# Reading the interface of a minibinder against an N-acetyltransferase

The target is an N-acetyltransferase from Actinomycetota, possibly a single domain of the protein, and the binder has 81 residues. Nothing here has been assayed: every structure and every effect on binding is a model's prediction.

Target sequence: MRYVNEHYAYSELSRADRHALRGVLKEAFPIGKSSHVLWSDFPDTTAFVRRGKGGAADDVAEGIVGAAIVMSYPVEQYDYLAYLAIHPAYRNRRRIFSRGAKPHHGTHLLRYLYEVMRDQVSPSWMQRYLMIEPAGDAALKFYLRALPPGEYPLRYYEEDRVISVGYDGLML

Starting design: MSLDEIKLKEDEELAKKVYKILNSKFRKKLRKLNPKDEKDFKKIMKLFKKMRKLHFELIKEIDKPGNVKKIEKIAKKYADI

Predicted structure:
């Protein structure tokens, strides 16, 4: 596989990886140097990266083609997807809205993120939710295609424009 | 350390304090709400939307030196989160 998904406590990211991750996110979000400050002081912040291996993605810093930040509330049993973006050079506009046999970088990263967060639910019967606020219609379509409601316990609340995704099917 | 650098550190420390206090209030409100109750879940969604707005408003201002007043204004805006 030429690409891998990884996750880290945000505070454990190397300086190089942190810089590369912020570089990806700032193309889609109004973040700066001080965003790191808020994330690092929030103890349950998880960083997700999609990284090229074996010469893949040598044209981007640290091979990071995709990044996400999840802020967790483990006592309250919520995870909040604060940021998710794919490096513009690795974004396929047609793949975001197209049907295809090959997974998109964004889809791969989001499904990995969901699985990681699901596997951290303890005890396993505990109701927990991944909360997502799509930035616009294109993002909404991406989430619904990447986590299809027939395969994931996803609900879209149209009036509020919020997605919730339960873990292990309690939203069925 | 330059005056701008001192002011940036002041902005960062204030923003961290504001975020920590308001995040604590947000968590207290979440604990009172039942996600299986449809009316409560709607309140939960609105709380998350408010926290997202707070988050983006804070990061917009903490990269600028001398923004203490704007950070305090944000804190007042979200004081009853």
């Amino acid at each position: 596989m030429r690409y891998v998904n990884e996750h880290y406590a945000y505070s454990e990211l190397s300086r190089a990886d942190r810089h590369a991750l912020r570089g990806v996110l700032k193309e889609a979000f109004p973040i700066g140097k001080s965003s790191h400050v808020l994330w690092s002081d929030f103890p349950d912040t998880t960083a997700f990266v999609r990284r090229g291996k074996g010469g893949a993605a040598d044209d981007v810093a640290e091979g990071i083609v995709g990044a996400a930040i999840v802020m967790s509330y483990p006592v309250e049993q919520y995870d909040y997807l604060a940021y998710l973006a794919i490096h513009p050079a690795y974004r396929n506009r047609r793949r975001i809205f197209s049907r295809g046999a090959k997974p998109h970088h964004g889809t791969h990263l989001l499904r990995y993120l969901y699985e990681v967060m699901r596997d951290q639910v303890s005890p396993s019967w505990m109701q927990r939710y991944l909360m997502i606020e799509p930035a616009g219609d294109a993002a909404l379509k991406f989430y619904l295609r990447a986590l299809p409601p027939g395969e994931y316990p996803l609900r879209y609340y149209e009036e509020d424009r919020v997605i919730s995704v339960g873990y292990d099917g309690l939203m069925l | 350390m330059s005056l701008d650098e001192i002011k940036l550190k002041e902005d960062e420390e204030l923003a961290k304090k504001v975020y920590k206090i308001l995040n604590s209030k947000f968590r207290k409100k979440l604990r009172k709400l039942n996600p299986k109750d449809e009316k409560d879940f709607k309140k939960i969604m609105k709380l998350f939307k408010k926290m997202r707005k707070l988050h983006f408003e804070l990061i917009k201002e903490i990269d600028k030196p001398g923004n203490v007043k704007k950070i305090e204004k944000i804190a007042k805006k979200y004081a009853d989160i």

The binder meets the target mainly through two helices. On helix 1, its Asn23, Phe26 and Arg27 gather around target Tyr73, while its Arg27 and Arg31 form salt bridges with target Glu76. Helix 2 lays Phe41, Met45 and Phe48 across a strand surface that includes target Tyr78, Tyr80, Tyr129, Met131 and Tyr157. Further along, binder Arg52, His55 and Phe56 sit around target Tyr80 to Tyr83, and binder Asp63 hydrogen-bonds to target Lys33 and Ser34.

## 1. I59T

The first mutation is I59T, and predicted binding holds. On binder helix 2, Ile59 rests against target Ser35 and Leu38. The smaller, more polar threonine keeps only Ser35, while binder His55 gains contact with target Trp39. The isoleucine's contact with Leu38 therefore seems dispensable. The starting design remains the best so far.

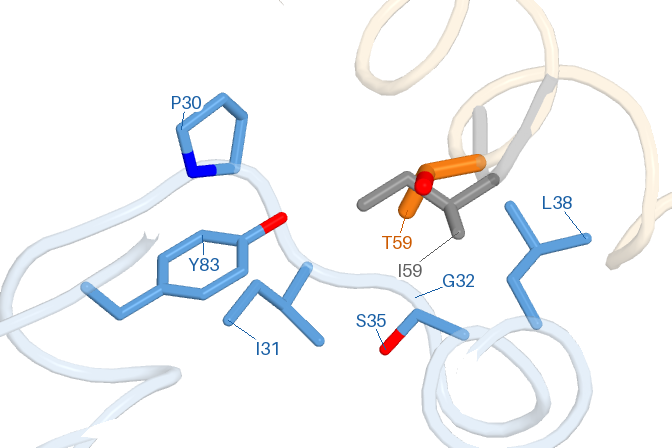
I59T is shown near target Ser35 and Leu38, with the old side chain gray, the new one orange and target residues blue. In every panel, a dashed line is a polar contact in that particular model; only those that persist from model to model count as bonds in the text.

## 2. A15S, L30M, K49R

Versus the best design so far, the variant with A15S, L30M and K49R is probably a far weaker binder. Beforehand, binder Ala15 only grazes target Leu38, Leu30 lies against target Glu76 and Tyr78, and Lys49 hydrogen-bonds to the backbone of target Asp160. The substitutions look mild, yet the variant cannot be placed reliably on the target. With no new contacts to inspect, we cannot tell which is responsible, and all are dropped.

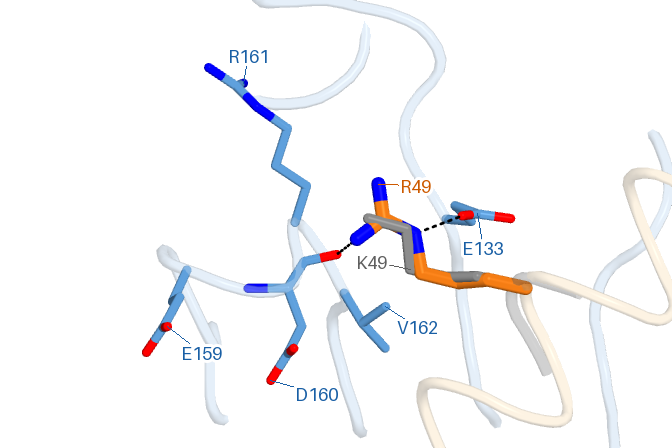
K49R is shown with target Glu133, Asp160 and Val162.

## 3. M45D, F56M, I62T

With the best design so far as the baseline, combining M45D, F56M and I62T sharply lowers predicted affinity. No trustworthy binding arrangement emerges. Binder Met45 normally lies against target Tyr157, Asp160 and Val162, so an aspartate would bring negative charge to a partly hydrophobic spot that already holds an acid. That is a plausible cost, but the binder also gives up the Phe56 ring beside target Phe29, Pro30 and Tyr83, and shrinks Ile62 beside target Ser34. None is kept.

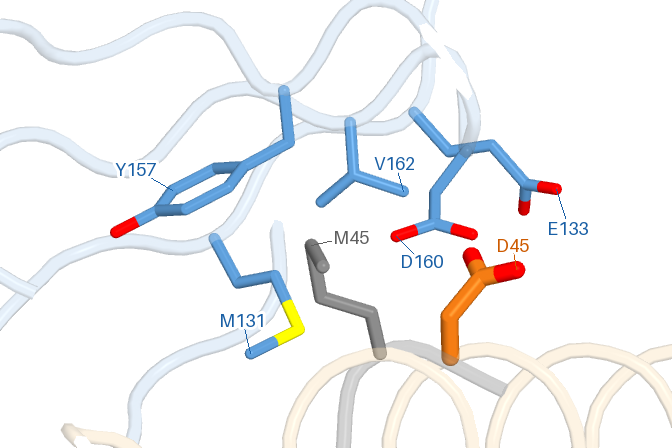
M45D is shown among target Met131, Glu133, Tyr157, Asp160 and Val162.

## 4. A15E, R27N, K42E

Modelled binding with A15E, R27N and K42E worsens greatly. The complex is too uncertain to read, but the old contacts offer a hypothesis. Binder Arg27 pairs with target Glu76, and binder Lys42 with target Glu159. This variant neutralizes the first charge, reverses the second and adds an acid near target Leu38. A more negative binder probably suits these acidic loops poorly, and the variant is set aside.

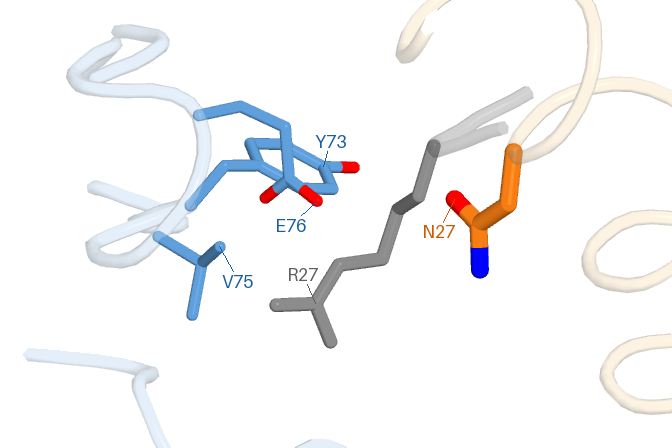
R27N is shown near target Tyr73, Val75 and Glu76, with the variant laid onto the earlier design's pose.

## 5. H55E

Next comes H55E, and predicted binding improves. Binder His55 touches target Leu38 and hydrogen-bonds to target Tyr83. Glutamate gives up Leu38, keeps the Tyr83 bond and adds one to target Trp39. A carboxylate can accept hydrogen bonds from both a tyrosine hydroxyl and a tryptophan NH, which likely explains the gain.

Elsewhere, binder Lys42 gains a salt bridge with target Asp160, while some packing is lost, including that of binder Tyr19 with target Met71. H55E is carried forward in the new best design so far.

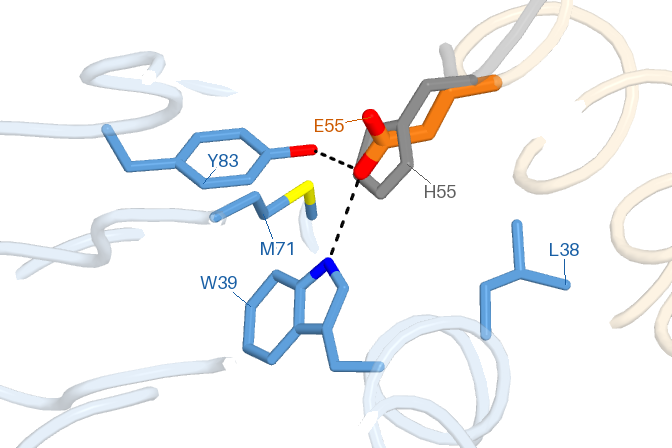
H55E is shown with target Leu38, Trp39, Met71 and Tyr83.

## 6. E38D, K42R, R52K

Against the best design so far, the variant with E38D, K42R and R52K is probably the weaker binder. Every charge is preserved, but reach and shape change. Binder Asp38, shorter than the glutamate, loses the salt bridge to target Arg155. Binder Arg42 still pairs with target Glu159 and Asp160. Binder Lys52 keeps the bond to the backbone of target Ala82, but only rests against target Tyr80, to which arginine hydrogen-bonds. Either lost interaction could matter, and the mutations are discarded.

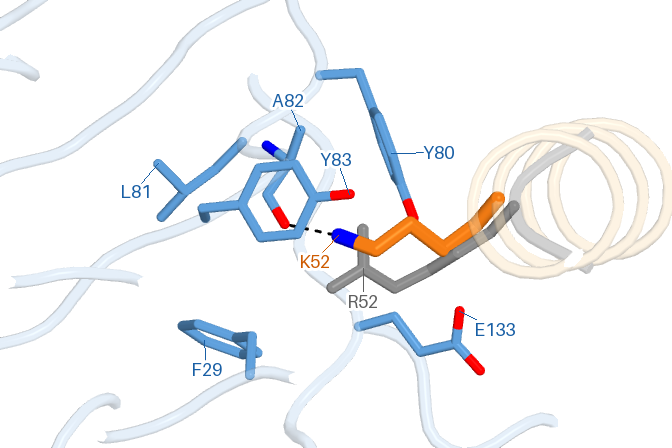
R52K is shown with target Tyr80, Ala82, Tyr83 and Glu133.

## 7. R27I, E38R, I59E

Relative to the best design so far, R27I, E38R and I59E together greatly lower predicted affinity. The model finds no convincing placement, so we can reason only from the old contacts. Isoleucine at binder position 27 cannot form a salt bridge with target Glu76, and arginine at 38 would face a like charge in target Arg155. Position 59 accepts threonine, but a charged glutamate near target Leu38 may be another matter. None is carried forward.

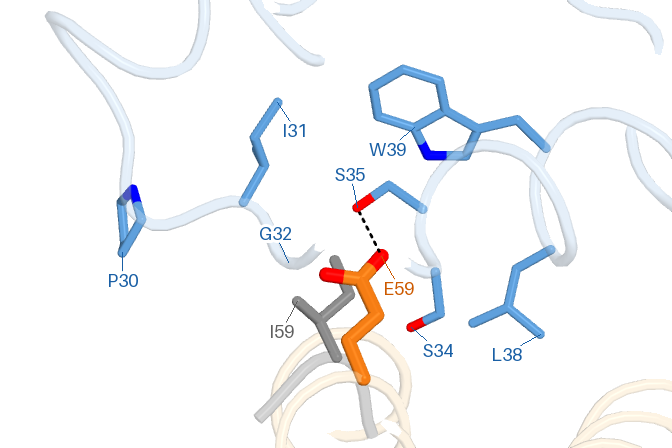
I59E is shown near target Gly32, Ser34, Ser35, Leu38 and Trp39.

## 8. K42F, R52Y, F56L

Computed binding with K42F, R52Y and F56L worsens substantially. Binder Phe42 lies against target Tyr157 and Asp160, without the lysine's salt bridges. Binder Tyr52 fits beside target Tyr80, Ala82 and Tyr83, without the arginine's hydrogen bonds. Binder Leu56 retains contact with target Pro30 and Tyr83, but neighboring Glu55 loses its bond to Tyr83. The added aromatic packing apparently fails to replace these polar interactions, and the variant is dropped.

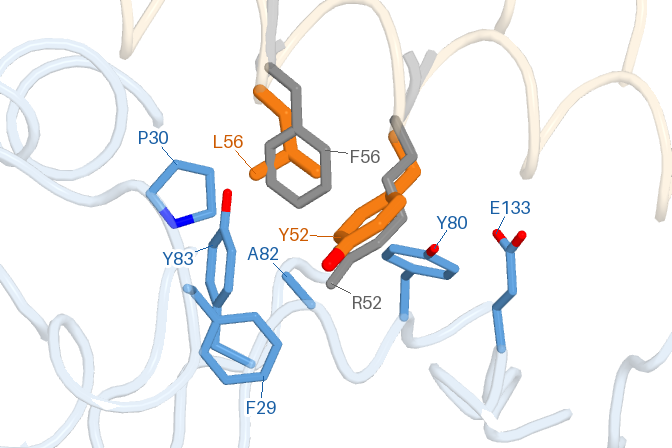
R52Y and F56L are shown with target Phe29, Pro30, Tyr80, Ala82 and Tyr83.

## 9. P35K

The mutation here is P35K, and predicted binding stays about the same. In the loop between the binder's helices, Pro35 touches target Tyr129. Lysine keeps that contact, adds target Tyr78 and hydrogen-bonds to the backbone of target Glu76, Gln77 and Gln127. The richer contacts do not explain the flat result; perhaps losing proline's rigidity offsets them. The H55E design remains the best so far.

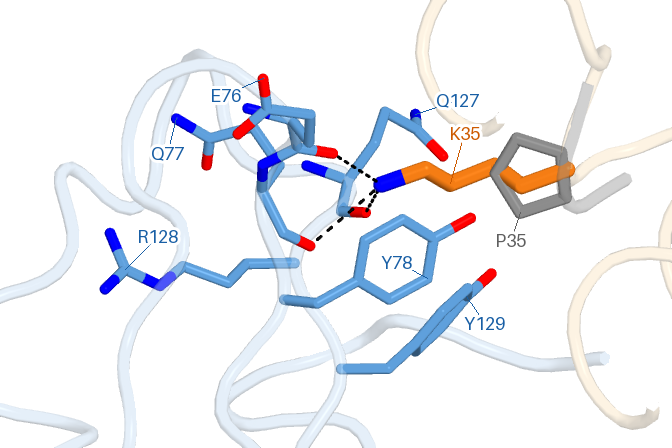
P35K is shown with target Glu76, Gln77, Tyr78, Gln127 and Tyr129.

## 10. R27L, K36H, F48Y

Versus the best design so far, the variant with R27L, K36H and F48Y probably binds much more weakly. Binder Leu27 stays against target Tyr73 and Glu76 but cannot form the salt bridge. In the binder's loop, His36 gains a hydrogen bond to target Tyr129. Binder Tyr48 remains among target Tyr73, Tyr78 and Tyr80 but loses Met131, so its hydroxyl may fit this pocket poorly. Hydrogen bonds from binder Asn23 and Arg52 also disappear. No single cause is isolated, and nothing is kept.

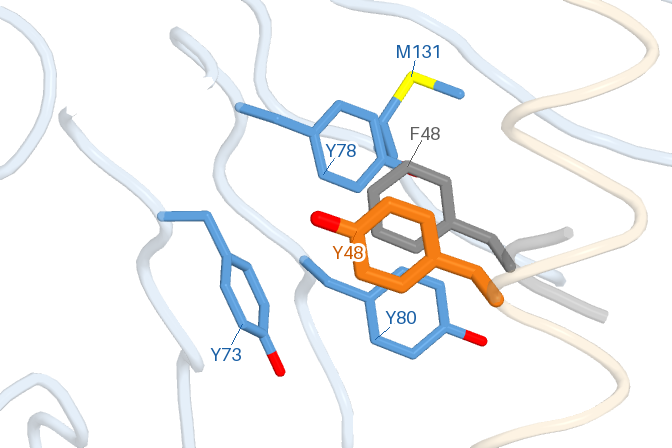
F48Y is shown among target Tyr73, Tyr78, Tyr80 and Met131.

## 11. K42R, K49R, D63T

Taking the best design so far as the baseline, K42R, K49R and D63T together sharply reduce predicted affinity. Binder Arg42 keeps its salt bridges, and Arg49 its bond to the backbone of target Asp160, though both lose packing against that residue. Binder Thr63 loses the aspartate's bond to the backbone of target Ser34 and only brushes Gly32. That lost anchor is a reasonable suspect, but each arginine also appears in an earlier, weaker variant, so neither is cleared. All are dropped.

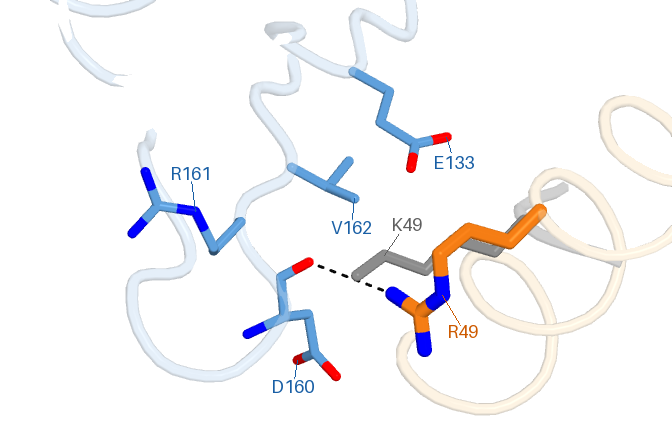
K49R is shown with target Glu133, Asp160, Arg161 and Val162.

## 12. A15S

Predicted binding with A15S holds. Like alanine, serine at this spot on binder helix 1 scarcely reaches target Leu38. Elsewhere, binder Lys49 trades packing for a salt bridge with target Glu133, to no clear benefit. This tolerance points to L30M or K49R as likelier causes of the loss in variant 2, although the background now includes H55E. A15S is not adopted.

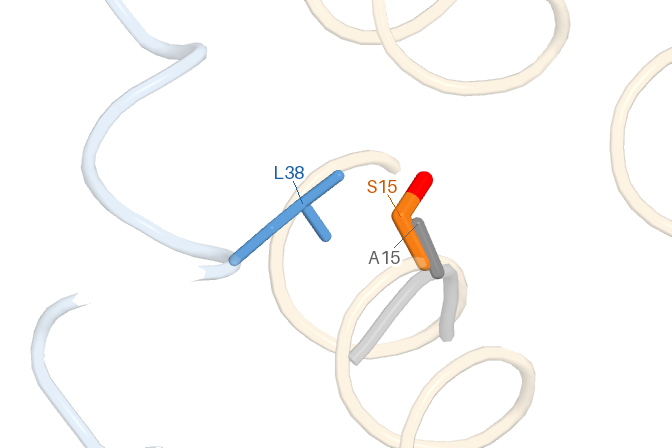
A15S is shown beside target Leu38.

## 13. K20R, P35K, K53R

This variant combines K20R, P35K and K53R, and predicted binding improves. Neither binder Lys20 nor Lys53 has a lasting target contact. As arginines, they form salt bridges with target Asp41 and Glu133, respectively, plausibly through longer reach and a broader charged group. Binder Lys16 loses its own bridge to Asp41, while Lys35 again bonds to the backbone of target Glu76, Gln77 and Gln127.

Since P35K alone is neutral, the arginines probably contribute, separately or in concert with it. All three mutations join H55E in the new best design so far.

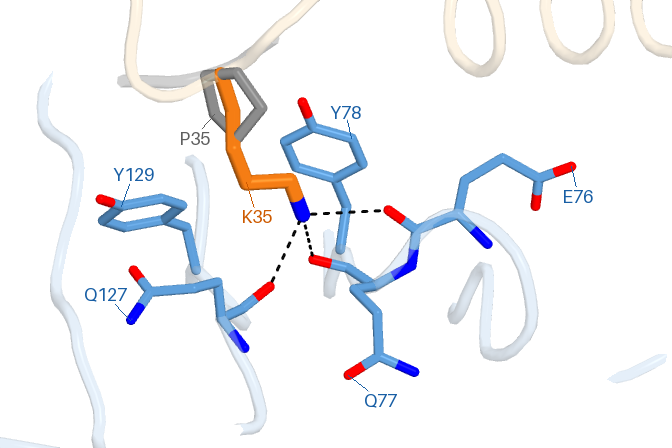
P35K is shown with target Glu76, Gln77, Tyr78, Gln127 and Tyr129.

## 14. F26T

Compared with the best design so far, the F26T variant is probably a far weaker binder. On binder helix 1, Phe26 rests against target Tyr73, whereas the short threonine makes no consistent contact. Across the interface, binder Arg52 loses its hydrogen bond to target Tyr80 and its packing with Glu133. This lone mutation suggests that the ring helps seat the binder as a whole. Phe26 stays.

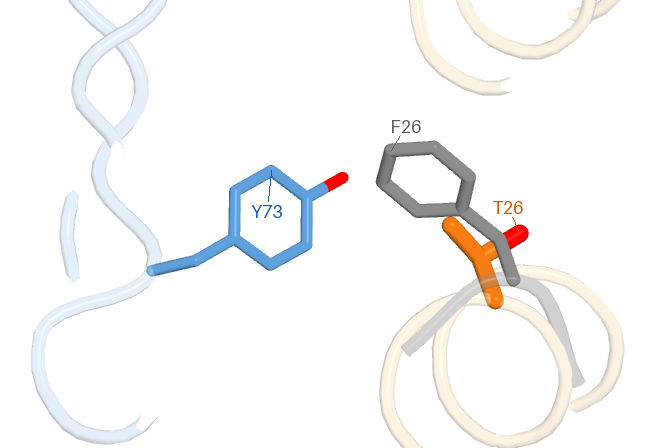
F26T is shown beside target Tyr73.

## 15. K16L, R20K, K35M

Against the best design so far, K16L, R20K and K35M together greatly lower predicted affinity. Binder Leu16 still touches target Asp41 but loses Val37, and binder Lys20 keeps the Asp41 salt bridge. Binder Met35 reaches target Met131 but cannot make the lysine's hydrogen bonds to the target backbone. Binder Phe41 also loses target Tyr129, and binder Lys42 its bridge to target Asp160. Because proline also lacks those hydrogen bonds and does as well as lysine in variant 9, their loss alone is an incomplete explanation. The variant is dropped.

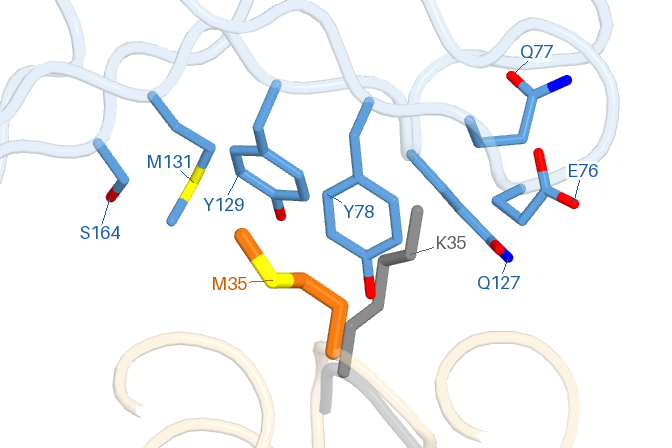
K35M is shown with target Glu76, Gln77, Tyr78, Gln127, Tyr129 and Met131.

## The final design

The best design overall is variant 13, carrying K20R, P35K, K53R and H55E. It is predicted to bind far better than the starting design, with a confidently modelled interface.

Final sequence: MSLDEIKLKEDEELAKKVYRILNSKFRKKLRKLNKKDEKDFKKIMKLFKKMRRLEFELIKEIDKPGNVKKIEKIAKKYADI

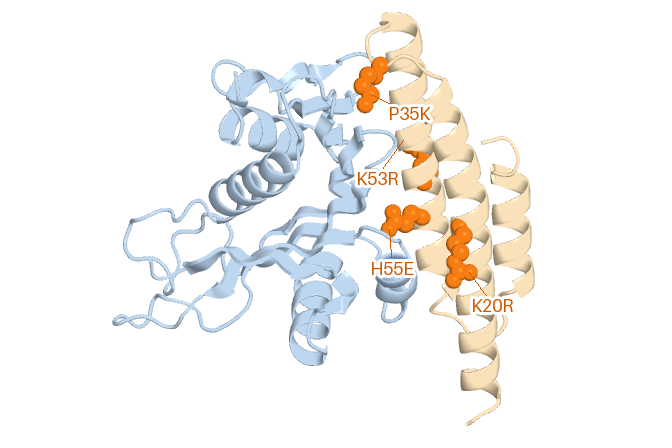
The final complex is shown with the target pale blue, the binder pale orange and the side chains that differ from the start as orange spheres.

## What this target wants

The predictions favor hydrophobic side chains against the target's tyrosine-rich strands. Binder Phe26, beside target Tyr73, has the most direct support. Binder Phe41, Met45, Phe48 and Phe56 also carry the modelled interface, though none is tested alone.

Around this core, they favor well-placed polar partners. The clearest is glutamate at binder position 55, bonding to target Trp39 and Tyr83. The best design also offers Arg20 to target Asp41, Arg27 and Arg31 to target Glu76, Lys42 to target Glu159 and Asp160, and Arg53 to target Glu133. Binder Arg52 and Asp63 anchor to the target backbone, as does Lys35, which brings no gain by itself. Binder positions 15 and 59 tolerate serine and threonine, respectively.

The predictions argue against replacing the ring at binder position 26 with a small polar group. Less certainly, since the evidence comes from combined mutations, they disfavor acids at binder positions 42 and 45, removing the charge at 27, replacing Arg52 or Asp63, and trading salt bridges or hydrogen bonds for extra hydrophobic contact.